A helical minibinder against the bacterial ribonuclease VapC

The starting design was a 72-residue minibinder that laid two helices against a largely helical face of the bacterial ribonuclease VapC. All structures and binding effects described here were inferred by computation, not observed.

Target sequence: MPLYMLDTDTCAFVMRGPSENLRGKLLATPIDEQAISVITLAELLFGIKLSSQAKRNRPALDAFVKHLTVMEWPEEAAEHYAEIRAHLHKSGQMIGANDLLIASHARCVGAVVVTNNEREFRRVPALKVENWL

Starting binder: NSRLVLEAVLFYWRKERAVEIEIAASGSDSEETKEAKAELEAAFAELEEAIEEEEEEEEEEERRRRRRRRRR

Structure prediction before any mutation:
């Protein structure tokens, strides 16, 4: 069964009021098939630190991620990171630093990246990409 | 763990969005914005309740595991 790794922007769309399609996908997909990288968690926590609504948004985020798998970045992803980074460097198609870590993580574990930045993530060779917006 | 908590979180964030939309449409002090904020407060209270219920269920399950692993 596929594992879906939600990228940071998808999670941000969830936290800012999900569209009907995004809500439907979250509820229809078994919770044990949904994951985020610890890199995404770090970015979401940073966003809460900057938010004027941190008191409410932190418990809501905690509740949301409790039902997902938060995955540590595995040592094995280092080889994927190096290959992807070299490829993107040589082709002049570099993506954001944290997106590179997330893409490396997802490819390493065979997950489908769920993102609305399809153009950037599809630059990564052999990465499965979906958009739930 | 509970689908109810996920639904409550998604509903709460939709209500947060609804407040943002209303502020943009009618200003932060309009009666419409005040009502949207009241709905957001109710949604957050429901989320807190759902979280508390999940924690109580987890504590009860932990007690059952301890009793099953215990002696006698």
């Amino acid at each position: 069964m596929p594992l879906y790794m939600l990228d940071t922007d998808t999670c941000a769309f969830v936290m800012r009021g999900p569209s009907e399609n995004l809500r439907g996908k979250l509820l229809a997909t078994p919770i044990d098939e949904q994951a985020i990288s610890v890199i995404t968690l770090a970015e979401l926590l940073f966003g809460i630190k900057l938010s004027s609504q941190a008191k409410r948004n932190r418990p809501a985020l905690d509740a949301f991620v409790k039902h997902l798998t938060v995955m540590e970045w595995p040592e094995e992803a280092a080889e994927h990171y190096a290959e992807i980074r070299a490829h993107l460097h040589k082709s002049g198609q570099m993506i954001g630093a944290n997106d590179l870590l997330i893409a490396s993580h997802a490819r390493c574990v065979g997950a489908v990246v769920v993102t609305n930045n399809e153009r950037e993530f599809r630059r990564v060779p052999a990465l499965k990409v979906e958009n739930w917006l | 763990n509970s689908r109810l908590v996920l639904e409550a979180v998604l509903f709460y964030w939709r209500k947060e969005r609804a407040v943002e939309i209303e502020i943009a449409a009618s200003g932060s002090d309009s009666e419409e914005t005040k009502e949207a904020k009241a709905e957001l407060e109710a949604a957050f209270a429901e989320l807190e309740e759902a979280i508390e219920e999940e924690e109580e269920e987890e504590e009860e399950e932990e007690r059952r595991r301890r009793r099953r692993r215990r002696r006698r």

The binder's first helix set L6, V9, L10 and W13 against a nonpolar patch that included target V14, M15, L27, A60, A63 and F64. Its second helix added F44, L47 and I51, and paired glutamates with target R56 and K66. Each round mutated the best design so far, called the parent.

Round 1 made L40A in the second helix, where leucine only grazed target R56. The mutation was predicted to diminish binding sharply and was dropped. The variant could not be placed reliably on the target, and so faint a contact did not explain the loss.

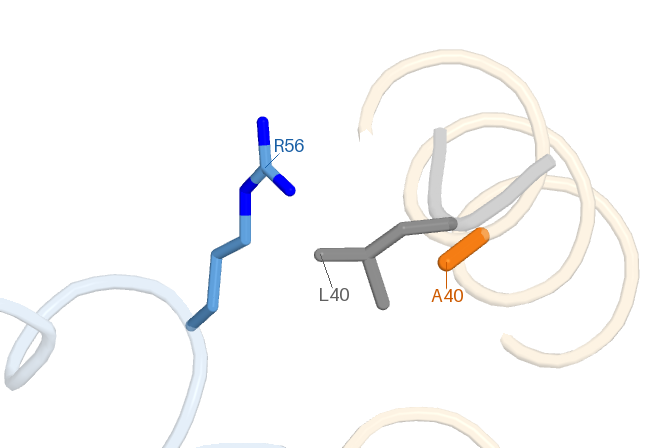
L40A laid onto the parent's pose near target R56, with the old side chain gray, the new one orange and the target blue. Throughout, dashed lines are the polar contacts of just the one model drawn; a bond that most other predictions lack is treated as absent in the text.

Round 2 tried L6F in the first helix, at a leucine resting on target L27 and F64. By the model, this variant was far less likely to bind, and the parent stayed. No dependable complex emerged; perhaps the rigid ring was too bulky for the space.

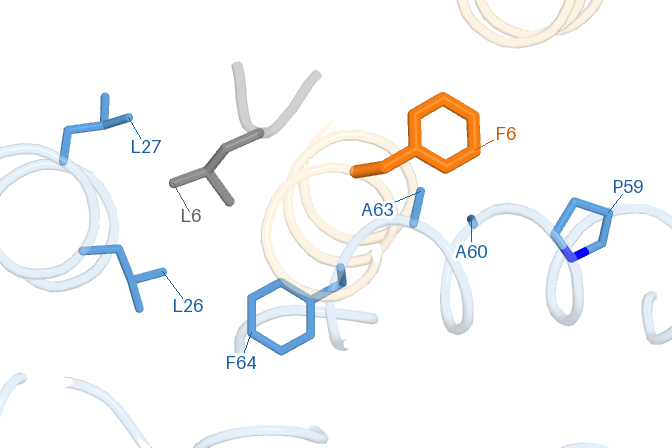
L6F laid onto the parent's pose, with target L26, L27, A63 and F64.

Round 3 introduced Y12V, replacing a first-helix tyrosine that lay against target R56 and A60. Predicted binding fell steeply, so tyrosine was retained. The variant's position was uncertain, but valine probably lacked the ring's reach, and it also suits a helix less well.

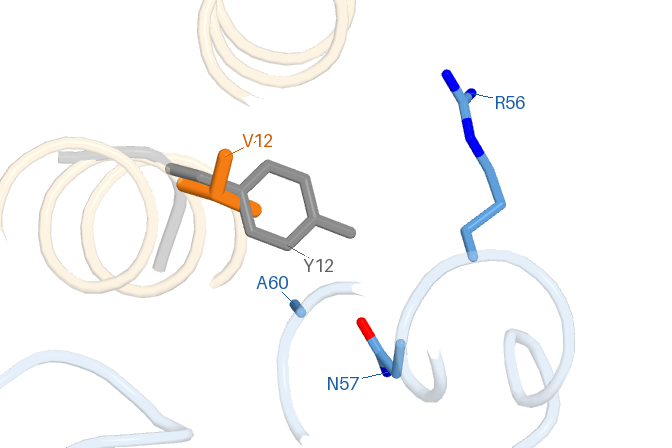
Y12V with target R56, N57 and A60.

Round 4 made L6I, again at the leucine touching target L27 and F64. Predicted binding was about unchanged, and the parent stood. Isoleucine kept target F64 but lost L27, while binder W13 and E16 gained hydrogen bonds to target N57. The site seemed to accept a different shape at the same size.

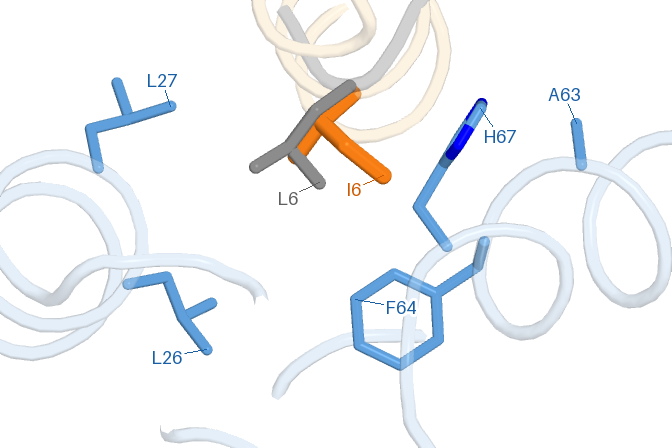
L6I with target L27, F64 and H67.

Round 5 tested E54D in the second helix, where glutamate formed a salt bridge with target K66 and a hydrogen bond with H67. It was predicted to boost binding and became the parent. Aspartate kept both interactions, while binder V5 shifted from target H67 to A63, and binder V9 from target A63 to A60 and F64. The shorter acid may have held the same partners with less flexibility, reseating the helices a little.

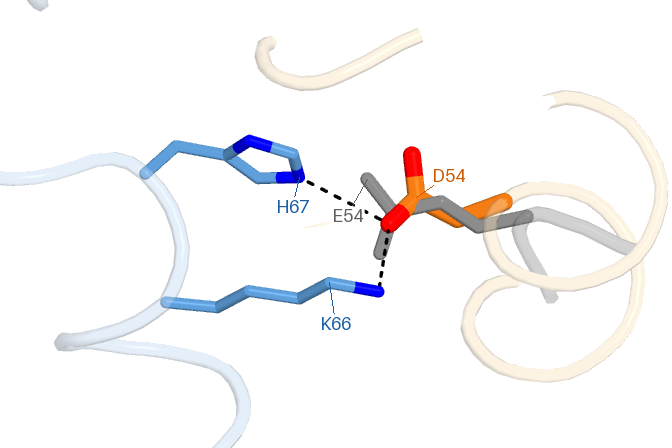
E54D with target K66 and H67.

Round 6 made V9S at the first-helix valine now lying on target A60 and F64. The model rated it much less likely to bind, and it was set aside. No reliable arrangement was found. Putting a small polar group on nonpolar surface plausibly removed packing that this parent needed.

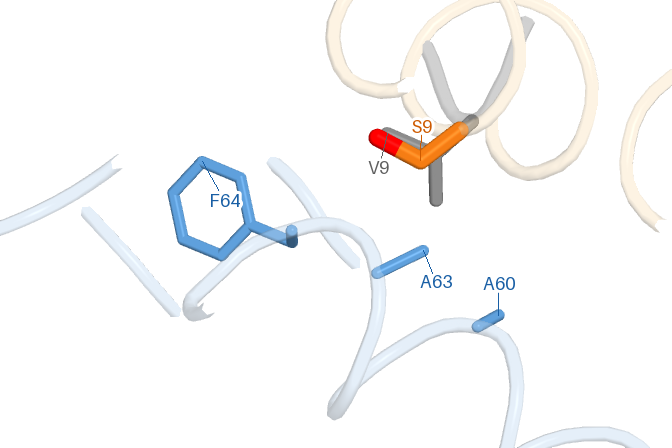
V9S with target A60, A63 and F64.

Round 7 tried L40N, swapping the leucine that brushed target R56 for a polar amide. A large loss of binding was predicted, and the parent was kept. The binder had no trustworthy placement. Leucine may have supported the binder's own fold in this sequence, though the target contacts could not show that.

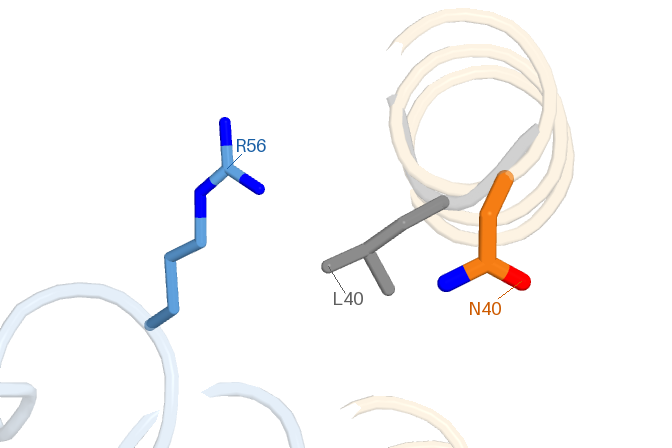
L40N laid onto the parent's pose, with target R56.

Round 8 introduced E7W at a first-helix glutamate leaning on target L27. It was predicted to diminish binding greatly and was discarded. The model gave no firm complex to inspect. A nonpolar neighbor does not guarantee room for an indole, so crowding was one possible cause.

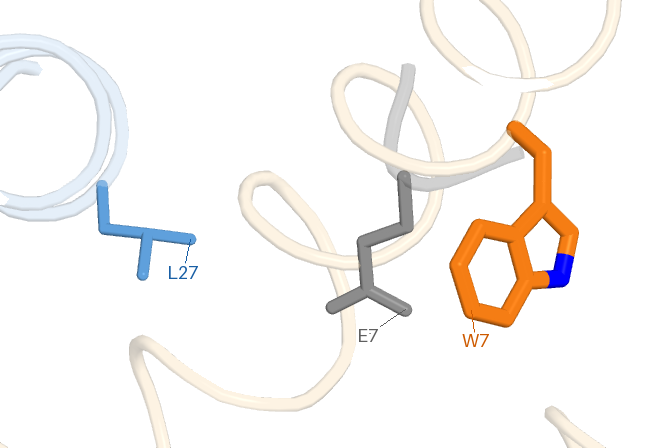
E7W with target L27.

Round 9 made E41D, shortening the second-helix acid that paired with target R56. The variant was more likely to bind, by the model, and was carried forward with E54D. The salt bridge survived, binder E16 gained a hydrogen bond to target N57, and binder V9 moved back to target A63. A shorter link may have held the arginine better against binder Y12, which gained contact with it in this comparison.

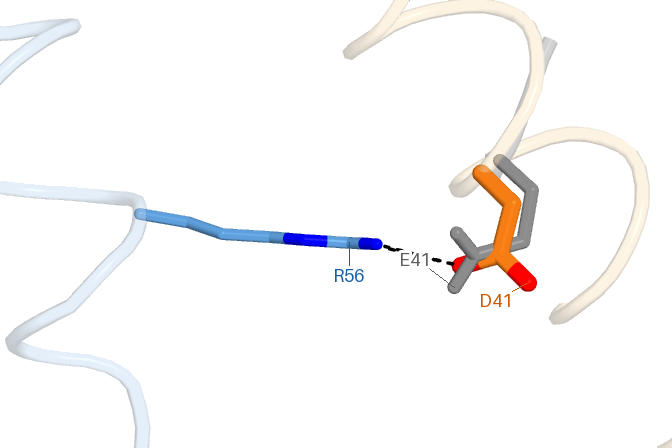
E41D with target R56.

Round 10 repeated V9S on the new parent, whose valine touched target A63. Predicted binding dropped heavily, and valine stayed. Serine lay against target A63 and F64, but binder W13 lost target F64 and binder R14 lost its packing against target P18. The cost may therefore have spread along the helix.

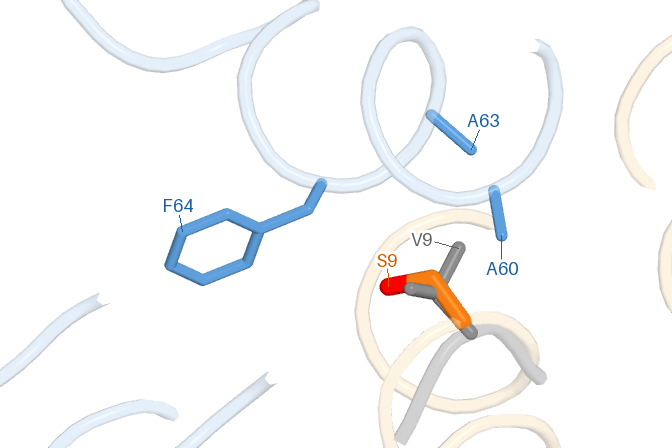
V9S with target A60, A63 and F64.

Round 11 tested F44L at the second-helix ring lying against target R56. This made binding far less likely, by the model, and was not kept. The variant found no convincing position. An aromatic face can attract arginine's flat, charged end, an interaction leucine presumably could not replace.

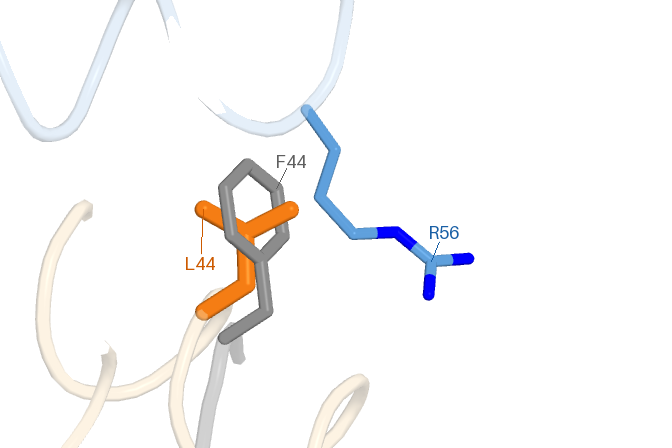
F44L with target R56.

Round 12 made R14L in the first helix. The arginine touched target G17 and P18 and hydrogen-bonded to the P18 backbone, but sat near the like charge of target R23. The mutation was predicted to diminish binding severely and was rejected. Leucine still touched both loop residues without the hydrogen bond, and binder L10 lost target P18. Holding the loop apparently mattered more than relieving the repulsion.

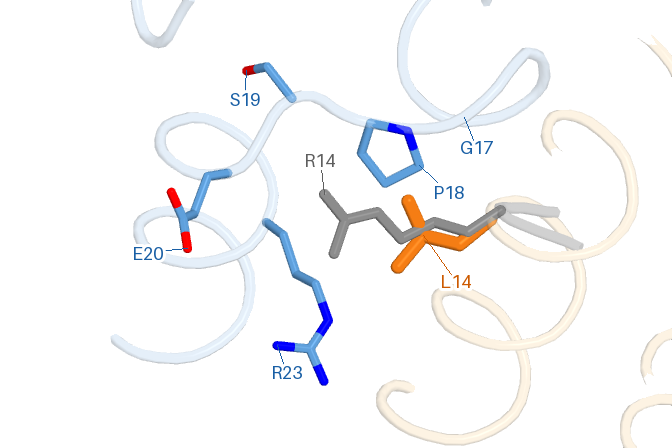
R14L with target G17, P18, E20 and R23.

Round 13 tried D54Q at the aspartate engaging target K66 and H67. The model judged the variant less likely to bind, so aspartate remained. Glutamine only skimmed target K66, with neither the salt bridge nor the hydrogen bond to H67. Both acids had made those interactions, suggesting that charge mattered here as well as length.

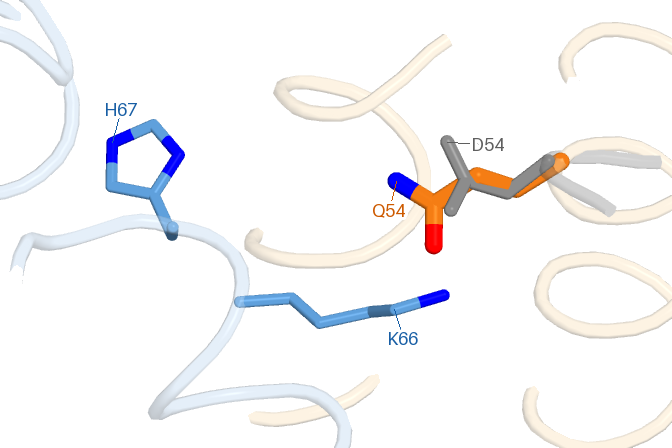
D54Q with target K66 and H67.

Round 14 introduced F44H at the phenylalanine beside target R56. It was predicted to diminish binding, and the parent was retained. Histidine made no lasting target contact, and hydrogen bonds from binder R14 and E16 disappeared. Its smaller, more polar ring was probably a poor partner for arginine, although it cost less than leucine had.

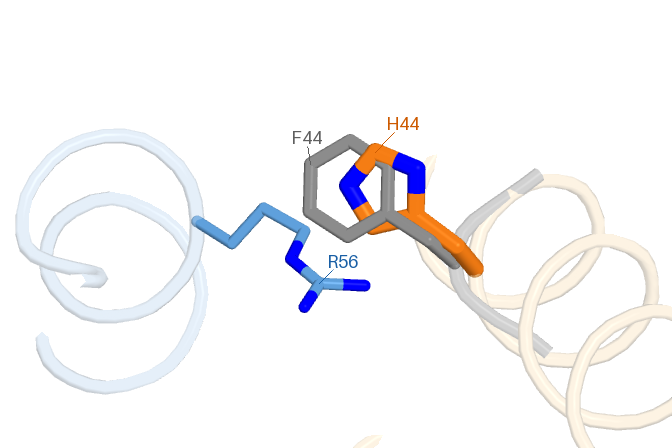
F44H with target R56.

Round 15 made S2P at the start of the first helix, where serine touched target H67. The model predicted a boost in binding, and this became the parent. Proline kept that contact, binder L6 reached target I31, and binder V9 returned to target A60 and F64. Proline disrupts the middle of a helix but fits its first turn, where it may have steadied the backbone.

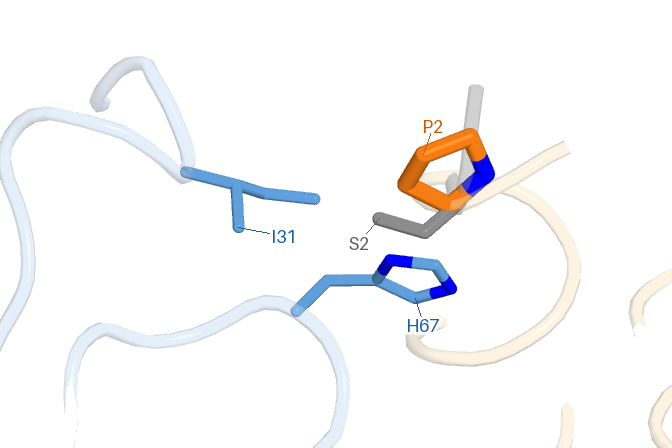
S2P with target I31 and H67.

Round 16 tested V9L, enlarging the valine on target A60 and F64. Binding became much less likely, by the model, and the mutation was dropped. Leucine added target A63, but binder V5, E7 and L10 lost target A63, L27 and P18, respectively. The extra bulk seemed to prop its neighbors away from the surface.

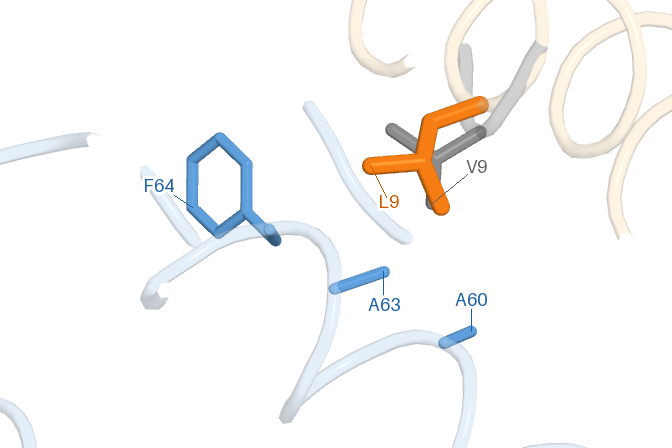
V9L with target A60, A63 and F64.

Round 17 tried W13F at the first-helix tryptophan nestled among target V14, M15, A60, L61 and F64. Predicted binding held about level, and the parent stayed. Phenylalanine kept target V14, M15 and A60, while binder L10 reached target R23 and binder Y12 hydrogen-bonded to target N57. These gains may have offset the smaller ring's lost reach.

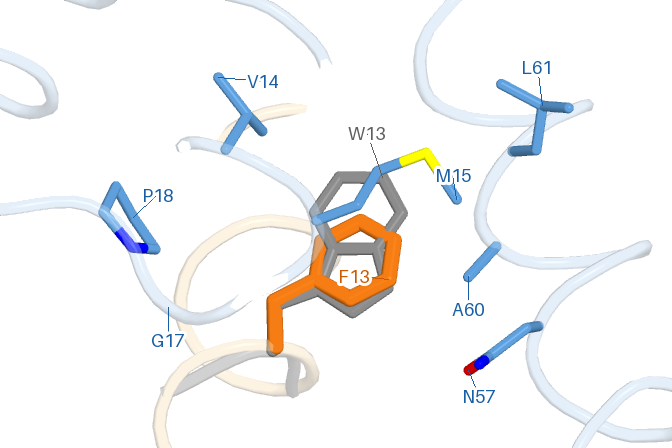
W13F with target V14, M15, N57, A60 and L61.

Round 18 combined V9S + F11T + W13F + L40N. In the parent, V9 touched target A60 and F64, F11 had no stable target partner, W13 filled the patch around target M15, and L40 grazed target R56. Together the mutations were predicted to boost binding, and all were kept.

Binder S9 lay against target A63 and F64, and binder T11 hydrogen-bonded to target R23. Binder F13 met target M15, N57, A60 and L61, while N40 stayed at the margin. Binder L10 traded target P18 and L26 for V14, M15 and R23. Alone, on earlier parents, V9S and L40N had brought large predicted losses, while W13F had been neutral and F11T was never isolated, so no single mutation could take the credit. Smaller side chains at 9 and 13 may jointly have let the helix settle differently. The contacts did not explain why N40 was now tolerated.

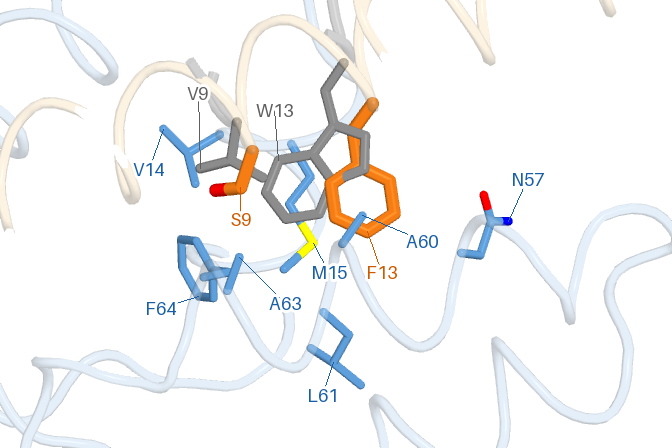
W13F + V9S with target V14, M15, N57, A60, L61, A63 and F64.

The best design overall thus carried S2P + V9S + F11T + W13F + L40N + E41D + E54D. By the model it was far more likely to bind than the start, and its interface was predicted with confidence.

Final binder: NPRLVLEASLTYFRKERAVEIEIAASGSDSEETKEAKAENDAAFAELEEAIEEDEEEEEEEERRRRRRRRRR

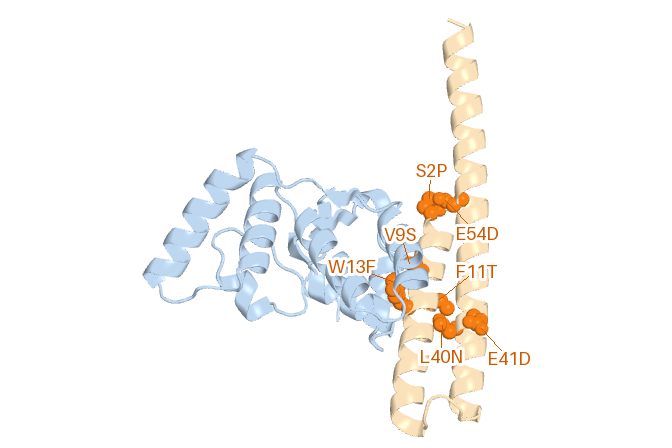
The whole final complex, with the target pale blue, the binder pale orange and side chains that differ from the start as orange spheres.

Against this target, the predictions favored a nonpolar center, with binder L6, L10 and an aromatic residue at 13 covering the patch around target M15, L27 and F64. Around it they favored short acids at binder 41 and 54 for target R56 and K66, and the rings of binder Y12 and F44 beside target R56. They also preferred arginine at 14 for the target loop around G17, and proline at 2 to begin the helix.

The predictions disfavored added bulk at binder 6, 7 and 9, loss of the charge at 54, and the smaller replacements tried at 12, 14 and 44. Serine at 9 and asparagine at 40 fared well only together with T11 and F13, so the predictions supported carrying those four as a set.